Designing a nanobody against a Sphingomonas protein

An arginine on one of the target's helices offers a binder both a positive charge and a long hydrocarbon stem. Around it lie an aspartate on the same helix, an N-terminal strand and a charged loop. The target is a Sphingomonas protein containing a short chain dehydrogenase-like proteobacteria domain, and the binder is a 124-residue nanobody. All complexes here are modeled, and all binding outcomes are predicted from them rather than measured.

Target sequence, possibly a single domain: MRLILSERDDIAACVRDARARLGTDDSLVVVIRESSDSLFAARARALIAPLAIEAAPLTRINAVLSHNGARAADVEAAISYLETALSTTGQIVEIR

Starting nanobody: QVQLVESGGGLVQPGGSLRLSCAASGFTLSKYYVGWFRQDPGKEREFVAALFWSTGTTAYADSVKGRFTISRDNAKNTLYLQMNNPKPEDTAVYYCARETRILSRRDPESYGYWGQGTQVTVSS

Co-folded model of the target and the binder:
Amino acid sequence: MRLILSERDDIAACVRDARARLGTDDSLVVVIRESSDSLFAARARALIAPLAIEAAPLTRINAVLSHNGARAADVEAAISYLETALSTTGQIVEIR
Amino acid sequence: QVQLVESGGGLVQPGGSLRLSCAASGFTLSKYYVGWFRQDPGKEREFVAALFWSTGTTAYADSVKGRFTISRDNAKNTLYLQMNNPKPEDTAVYYCARETRILSRRDPESYGYWGQGTQVTVSS
């Protein structure tokens, strides 16, 4: 399952709502796009590890940070990888 | 058969108020965003507001924040949009929608179920 964040989103609240929709064998990939609000991306990066710790071991939480100019195919491949990587949690994959 | 049915559209004066309703039948809302979108002829659908059904977590477009309020009645399986202090630029067809797979509450492409729409016209 994937969660796409906007710069106006309360990151922790959005992750909590997304977790309510996950089953016991599901994982969450948080998709973060680089924006004009540099604090939003930095805040989102800082929250992935603690949110993943909080959700372990039942739910894996990983993130993809898409920088300006990143190809959509590379972003999609990273999301698909993290959705299926059963041993991976708290990871941020950055796509340039 | 799943359905979303909007009602309550019409003509409203600037500074007045109007409440839209969206009755849902035939499917669960409990773990989904349900939202309002609007569209002018020849333009793409624009996000207005969304609500996560079980928690009540809300989001608003900047253009309507402080003026519009999204709410729900769980017993009636009905979503509402209270439109206070409407402006001429709020004139549009308003659609109710439920999110499907991707949790992108502001993106109309993440919504797979749509109502038929209700016209709101703010006189100038």

Numbering is sequential along each chain, not by an antibody scheme. Mutations are always in the binder, whose three binding loops are CDR1, CDR2 and CDR3. Each candidate is made from and compared with the current lead, the best design so far, which is initially the starting nanobody.

1. What happens with glycine in place of Lys31, a CDR1 residue that rests against the target's helical arginine, Arg21? Prediction: The mutation is strongly deleterious, and the candidate has no reliable modeled placement. Glycine removes the side chain and loosens the backbone, and either effect could unsettle CDR1 beside Arg21.

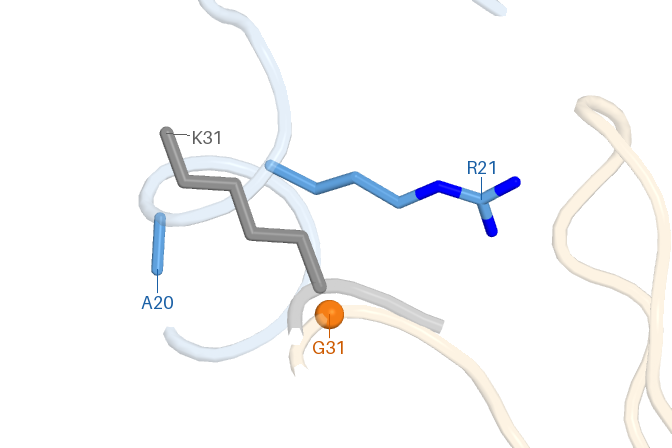
Glycine in place of Lys31 near target Ala20 and Arg21, with the old side chain gray, the new residue orange and the target's residues blue. These views use one predicted model apiece and draw its polar contacts as dashes; the text follows the consensus of the predictions, so the two can differ.

2. How does a candidate fare with tryptophan in place of Phe52, serine in place of Thr55 and valine in place of Ile102? In CDR2, Phe52 lies against target Asp17 and Ala20, and Thr55 hydrogen-bonds to Asp17; in CDR3, Ile102 contacts target Arg2 and Ile4. Prediction: It scores far below the current lead, with its position on the target uncertain. Tryptophan may crowd the helix, or the smaller residues may leave gaps; their effects cannot be separated.

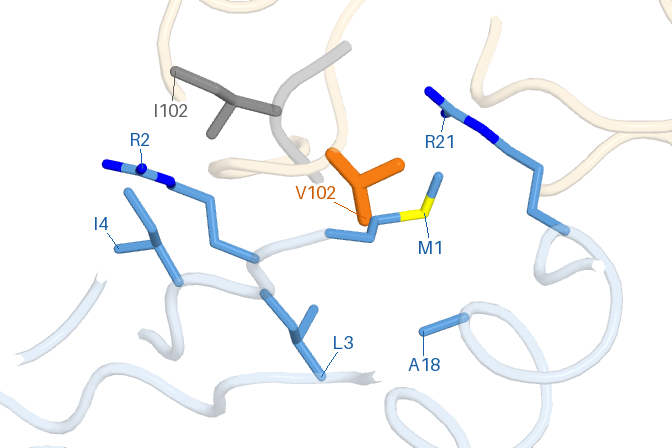
Valine in place of Ile102, laid onto the earlier design's pose near target Arg2 and Ile4.

3. What follows from glycine in place of Tyr32 and valine in place of Thr57? Tyr32 in CDR1 leans on target Arg21, while Thr57 in CDR2 hydrogen-bonds to target Arg16 and Asp17. Prediction: A much weaker binder is expected, and no dependable complex emerges. Glycine removes the ring beside Arg21, and valine keeps threonine's shape without its hydroxyl. Either loss could be responsible.

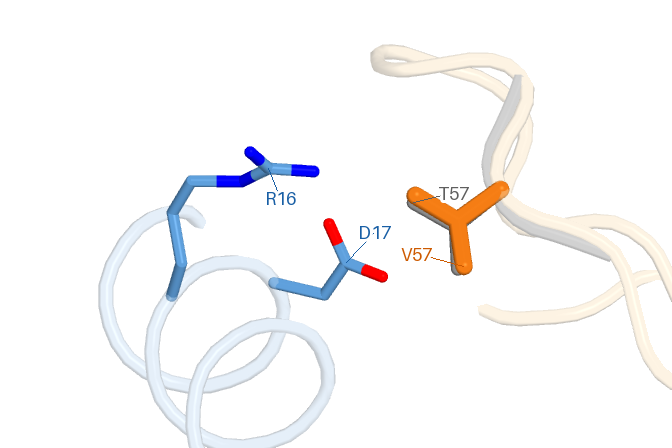
Valine in place of Thr57, laid onto the earlier design's pose beside target Arg16 and Asp17.

4. What is the effect of glycine in place of Arg106, a CDR3 residue that lies along target Arg8 and forms a salt bridge with Asp9? Prediction: The predicted loss is large, and the binding arrangement becomes uncertain. Glycine supplies neither charge nor reach, so the nanobody probably loses an anchor on the target's loop.

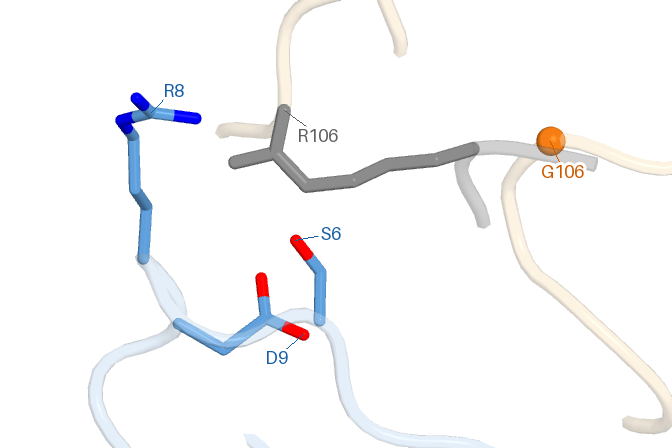
Glycine in place of Arg106, with target Ser6, Arg8 and Asp9.

5. What does asparagine in place of Thr57 do to this CDR2 position, which hydrogen-bonds to target Arg16 and Asp17? Prediction: The mutation is beneficial, and the candidate becomes the current lead. Asn57 gives up the bond to Arg16 but both hydrogen-bonds to Asp17 and sits snugly against it. Its amide reaches farther than threonine's hydroxyl and may meet the carboxylate at a better angle.

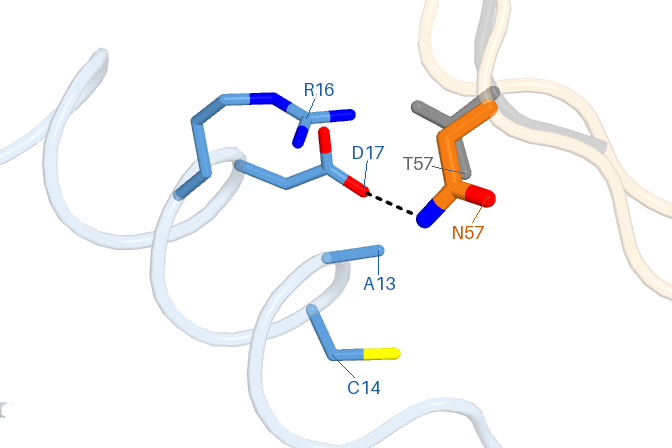
Asparagine in place of Thr57, with target Ala13, Cys14, Arg16 and Asp17.

6. How does CDR3 respond to aspartate in place of Glu99 and isoleucine in place of both Leu103 and Arg105? Glu99 forms a salt bridge with target Arg21, and Arg105 with Asp9. Leu103 nestles among target Met1, Leu3, Ala18 and Arg21, its backbone hydrogen-bonded to those of Arg2 and Ile4. Prediction: Predicted affinity increases, and all three mutations carry forward. Asp99 and Ile103 keep their predecessors' contacts, while Ile105 trades the salt bridge for contact with target Cys14. Binder Ser104 eases away from Ile4, and binder Arg101 gains contact with Met1, a backbone bond to Arg2 and a salt bridge with Asp26. Nonpolar packing at Cys14 may help, but no mutation can be credited individually.

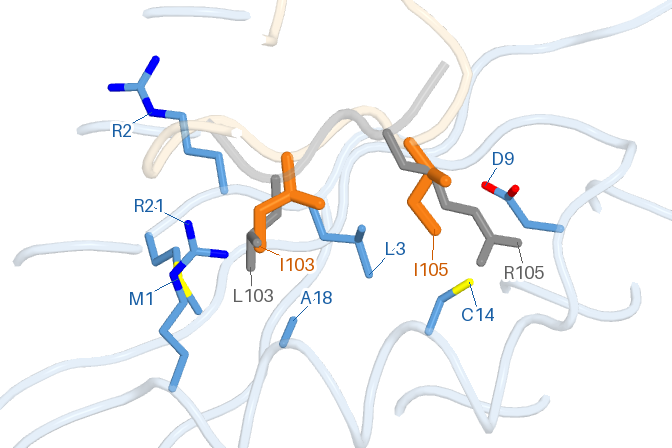
Isoleucine in place of Leu103 and Arg105, with target residues including Leu3, Asp9, Cys14 and Ala18.

7. What comes of glycine in place of Thr100 and tyrosine in place of Ile102? In CDR3, Thr100 hydrogen-bonds through its backbone to target Arg21, and Ile102 now only grazes target Arg2 and Ile4. Prediction: The candidate scores above the current lead and replaces it. Gly100 keeps the backbone bond, which needs no side chain, and Tyr102 settles against Arg2 and Ile4, although binder Arg101 loses its recently gained contacts. The broad ring may cover the strand better, glycine may let the loop adjust, or both may contribute.

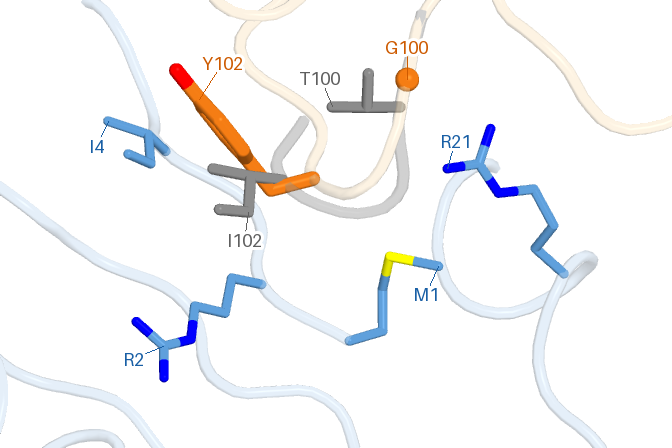
Tyrosine in place of Ile102 and glycine in place of Thr100, with target Met1, Arg2, Ile4 and Arg21.

8. What is expected from aspartate in place of Tyr32, tyrosine in place of Phe52 and tryptophan in place of Gly100? Tyr32 and the backbone of Gly100 meet target Arg21, while Phe52 covers Asp17 and Ala20. Prediction: Predicted affinity decreases sharply, and the model finds no convincing placement. Aspartate may be a poor substitute for a ring despite its charge complementing Arg21, and tryptophan may not fit where glycine sits. The blame cannot be apportioned.

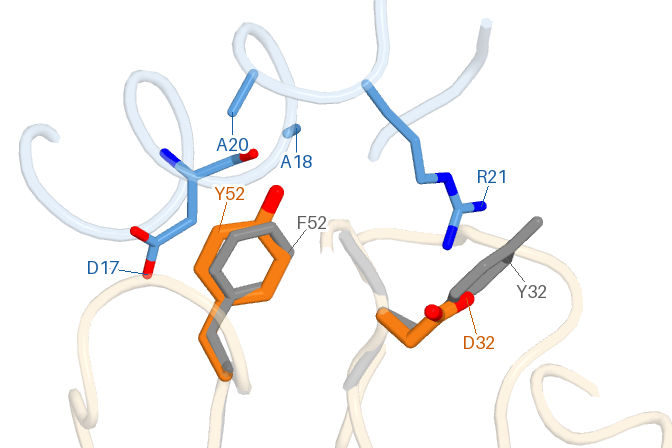
Tyrosine in place of Phe52 and aspartate in place of Tyr32, laid onto the earlier design's pose near target Asp17, Ala20 and Arg21.

9. What about serine in place of both Thr55 and Gly100, with leucine in place of Ile103? Thr55 hydrogen-bonds to target Asp17 and the Gly100 backbone to Arg21; Ile103 sits between the target's helix and strand, pairing with the strand's backbone. Prediction: The combination is strongly deleterious, leaving the complex poorly defined. The known contacts do not explain this, since serine retains a hydroxyl at 55, the bond at 100 uses the backbone, and Leu103 served in earlier leads.

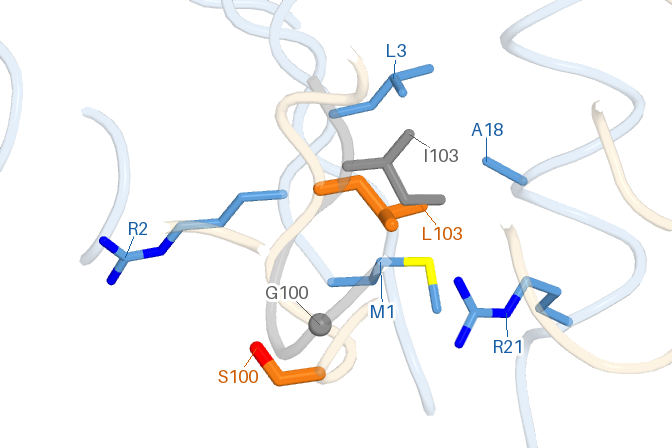
Leucine in place of Ile103 and serine in place of Gly100, with target residues including Leu3, Ala18 and Arg21.

10. Where does a candidate stand with isoleucine in place of both Asn57 and Asp99, and asparagine in place of Arg106? Asn57 hydrogen-bonds to target Asp17, and Asp99 pairs with Arg21. Arg106 forms a salt bridge with Asp9, lies along Arg8 and hydrogen-bonds to its backbone. Prediction: It scores far below the current lead and cannot be placed reliably. Isoleucine has no polar group and asparagine no charge, so the likely cause is lost polar pairing at one or more of these positions.

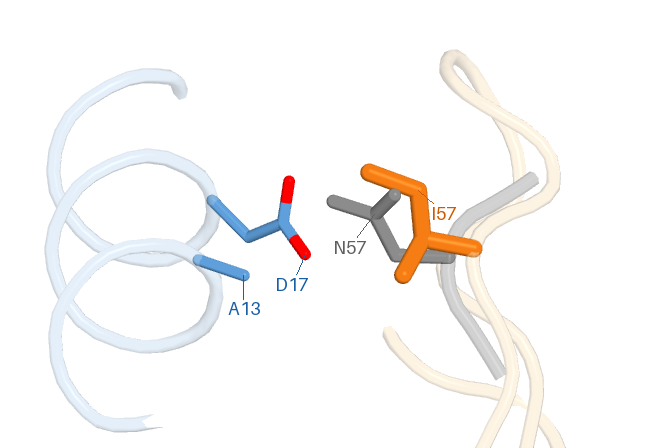
Isoleucine in place of Asn57, laid onto the earlier design's pose near target Ala13 and Asp17.

11. What results from proline in place of Tyr33, a CDR1 residue that presses against target Asp17 and hydrogen-bonds to it? Prediction: A large loss is predicted, with no trustworthy bound arrangement. Proline lacks tyrosine's reach and hydroxyl, which probably costs the hold on Asp17, and it may also distort the backbone.

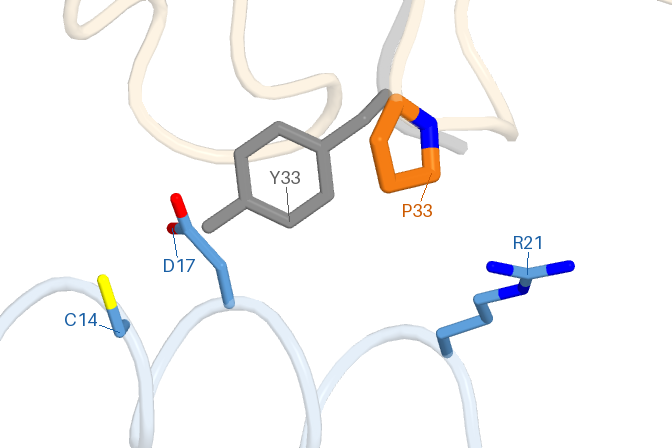
Proline in place of Tyr33, with target Cys14, Asp17 and Arg21.

12. Taken alone, what does tyrosine in place of Phe52 do where the CDR2 ring meets target Asp17 and Ala20? Prediction: The candidate is expected to be a weaker binder. Tyr52 stays against Asp17 and adds a hydrogen bond to its backbone, but loses contact with Ala20. The new bond apparently does not repay the lost nonpolar fit.

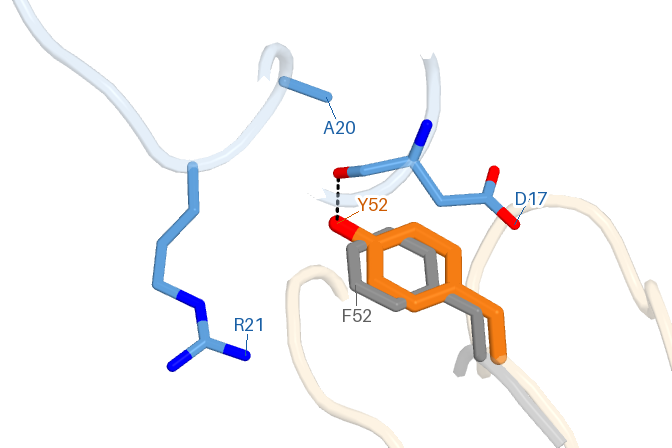
Tyrosine in place of Phe52, with target Asp17, Ala20 and Arg21.

13. How does isoleucine in place of Arg106 affect a CDR3 position that engages target Arg8 and Asp9? Prediction: Predicted affinity decreases. Ile106 touches target Ser6 instead, while binder Tyr33 loses its close fit against Asp17 and Ile105 its contact with Cys14. As with glycine here, the missing charge and reach probably matter, and a nonpolar contact seems not to compensate.

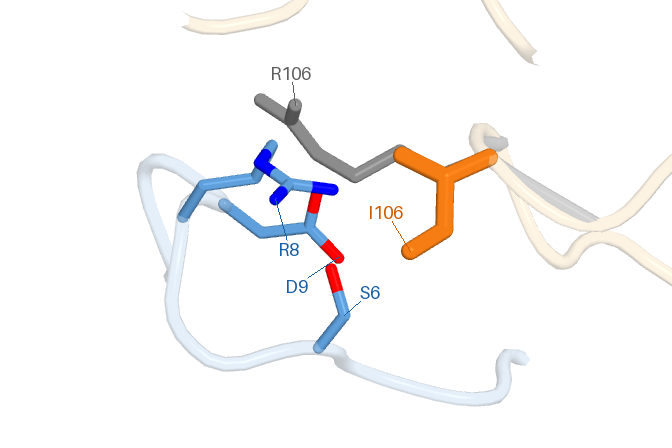
Isoleucine in place of Arg106, with target Ser6, Arg8 and Asp9.

14. What happens with aspartate in place of Tyr32 and tryptophan in place of Asp99? Both original residues engage target Arg21, Tyr32 by packing and Asp99 by a salt bridge. Prediction: The pair is strongly deleterious, and the nanobody's placement is unresolved. Arg21 is still offered an acid and a ring, but from exchanged positions, which suggests that geometry matters as well as chemistry.

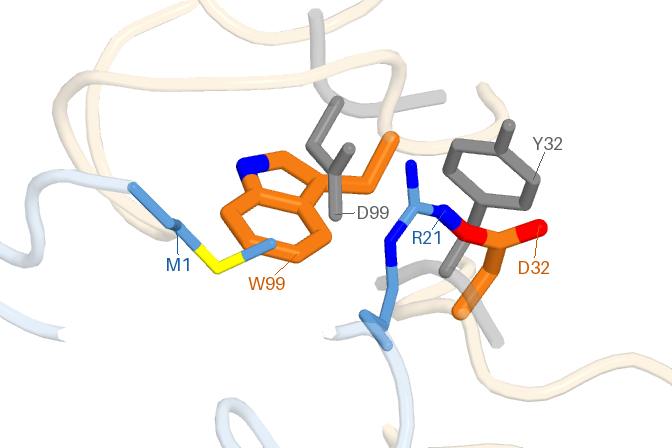
Tryptophan in place of Asp99 and aspartate in place of Tyr32, with target Met1 and Arg21.

15. What is the outcome of valine in place of Tyr33, the CDR1 ring that contacts and hydrogen-bonds to target Asp17? Prediction: A much weaker binder is expected. Val33 misses Asp17 and only brushes Arg21. Binder Thr55 moves against Asp17, but Lys31, Phe52 and framework Asp62 lose their packing against target Arg21, Ala20 and Arg8, respectively. Since valine lacks proline's backbone restriction, the loss of tyrosine's side chain is the likelier shared cause.

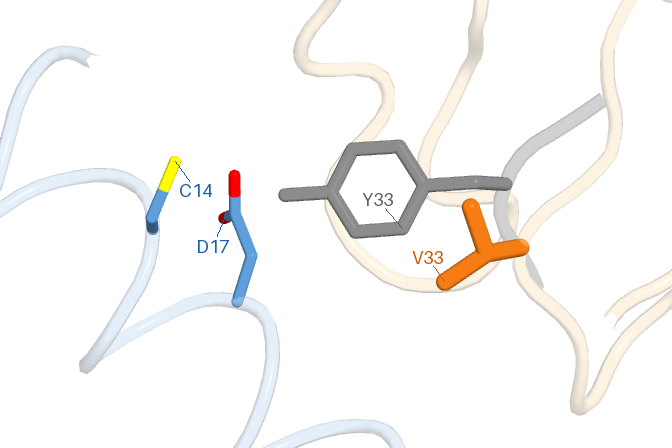
Valine in place of Tyr33, with target Cys14 and Asp17.

16. What follows from arginine in place of both Tyr33 and Ser104, with phenylalanine in place of Tyr102? Tyr33 holds target Asp17, Tyr102 covers Arg2 and Ile4, and Ser104 skims Ile4. Prediction: The candidate scores far below the current lead, and no credible complex forms in the model. Arginine could in principle pair with Asp17, but may not reproduce the ring's fit. That agrees with the other replacements of Tyr33, though the two CDR3 mutations could also contribute.

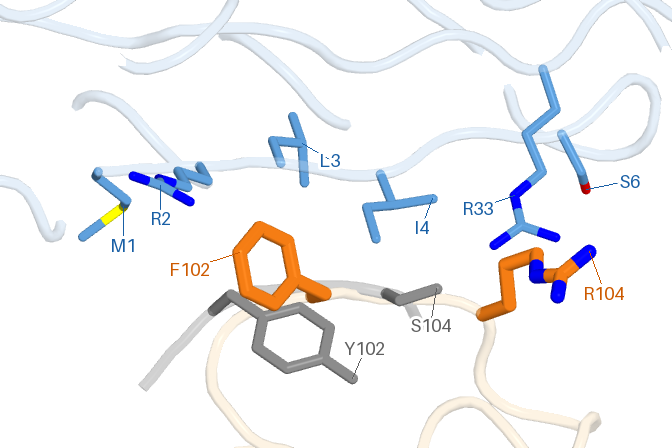
Phenylalanine in place of Tyr102 and arginine in place of Ser104, with target residues including Arg2, Ile4 and Ser6.

Candidate 7 is the best design overall, carrying Asn57, Asp99, Gly100, Tyr102, Ile103 and Ile105. It is predicted to be a far stronger binder than the starting nanobody, and its interface is modeled with confidence.

Final nanobody: QVQLVESGGGLVQPGGSLRLSCAASGFTLSKYYVGWFRQDPGKEREFVAALFWSTGNTAYADSVKGRFTISRDNAKNTLYLQMNNPKPEDTAVYYCARDGRYISIRDPESYGYWGQGTQVTVSS

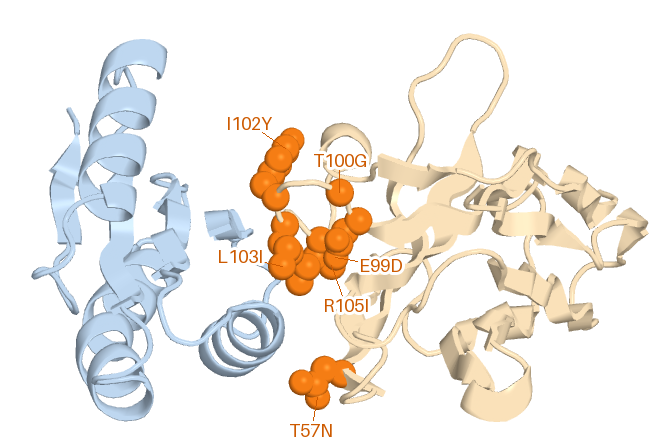
The whole final complex, with the target pale blue, the binder pale orange and the side chains that differ from the start as orange spheres.

On the target's helix, the predictions favor surrounding Asp17 with hydrogen-bond donors from binder Tyr33, Thr55 and Asn57, while the nonpolar ring of Phe52 reaches Ala20. For target Arg21, they favor packing from Lys31 and Tyr32, an acid at 99 and a backbone bond from 100, where the best design has glycine.

Along the target's strand, the favored design puts an aromatic ring at 102 over Arg2 and Ile4, and a branched nonpolar residue at 103 whose backbone pairs with the strand. Nonpolar Ile105 meets Cys14 on the helix. These CDR3 choices arrive in combinations, so their individual worth is less certain. At the target's loop, the predictions favor a long, positive side chain at 106 for Asp9, with framework Asp62 pairing with Arg8.

The clearest predicted losses to avoid come from replacing Tyr33 or Arg106, reducing Lys31 to glycine, or adding a hydroxyl to Phe52. Combinations that remove the ring at 32, the polar group at 57 or the acid at 99, or that put serine at 55, are also predicted to bind far more weakly.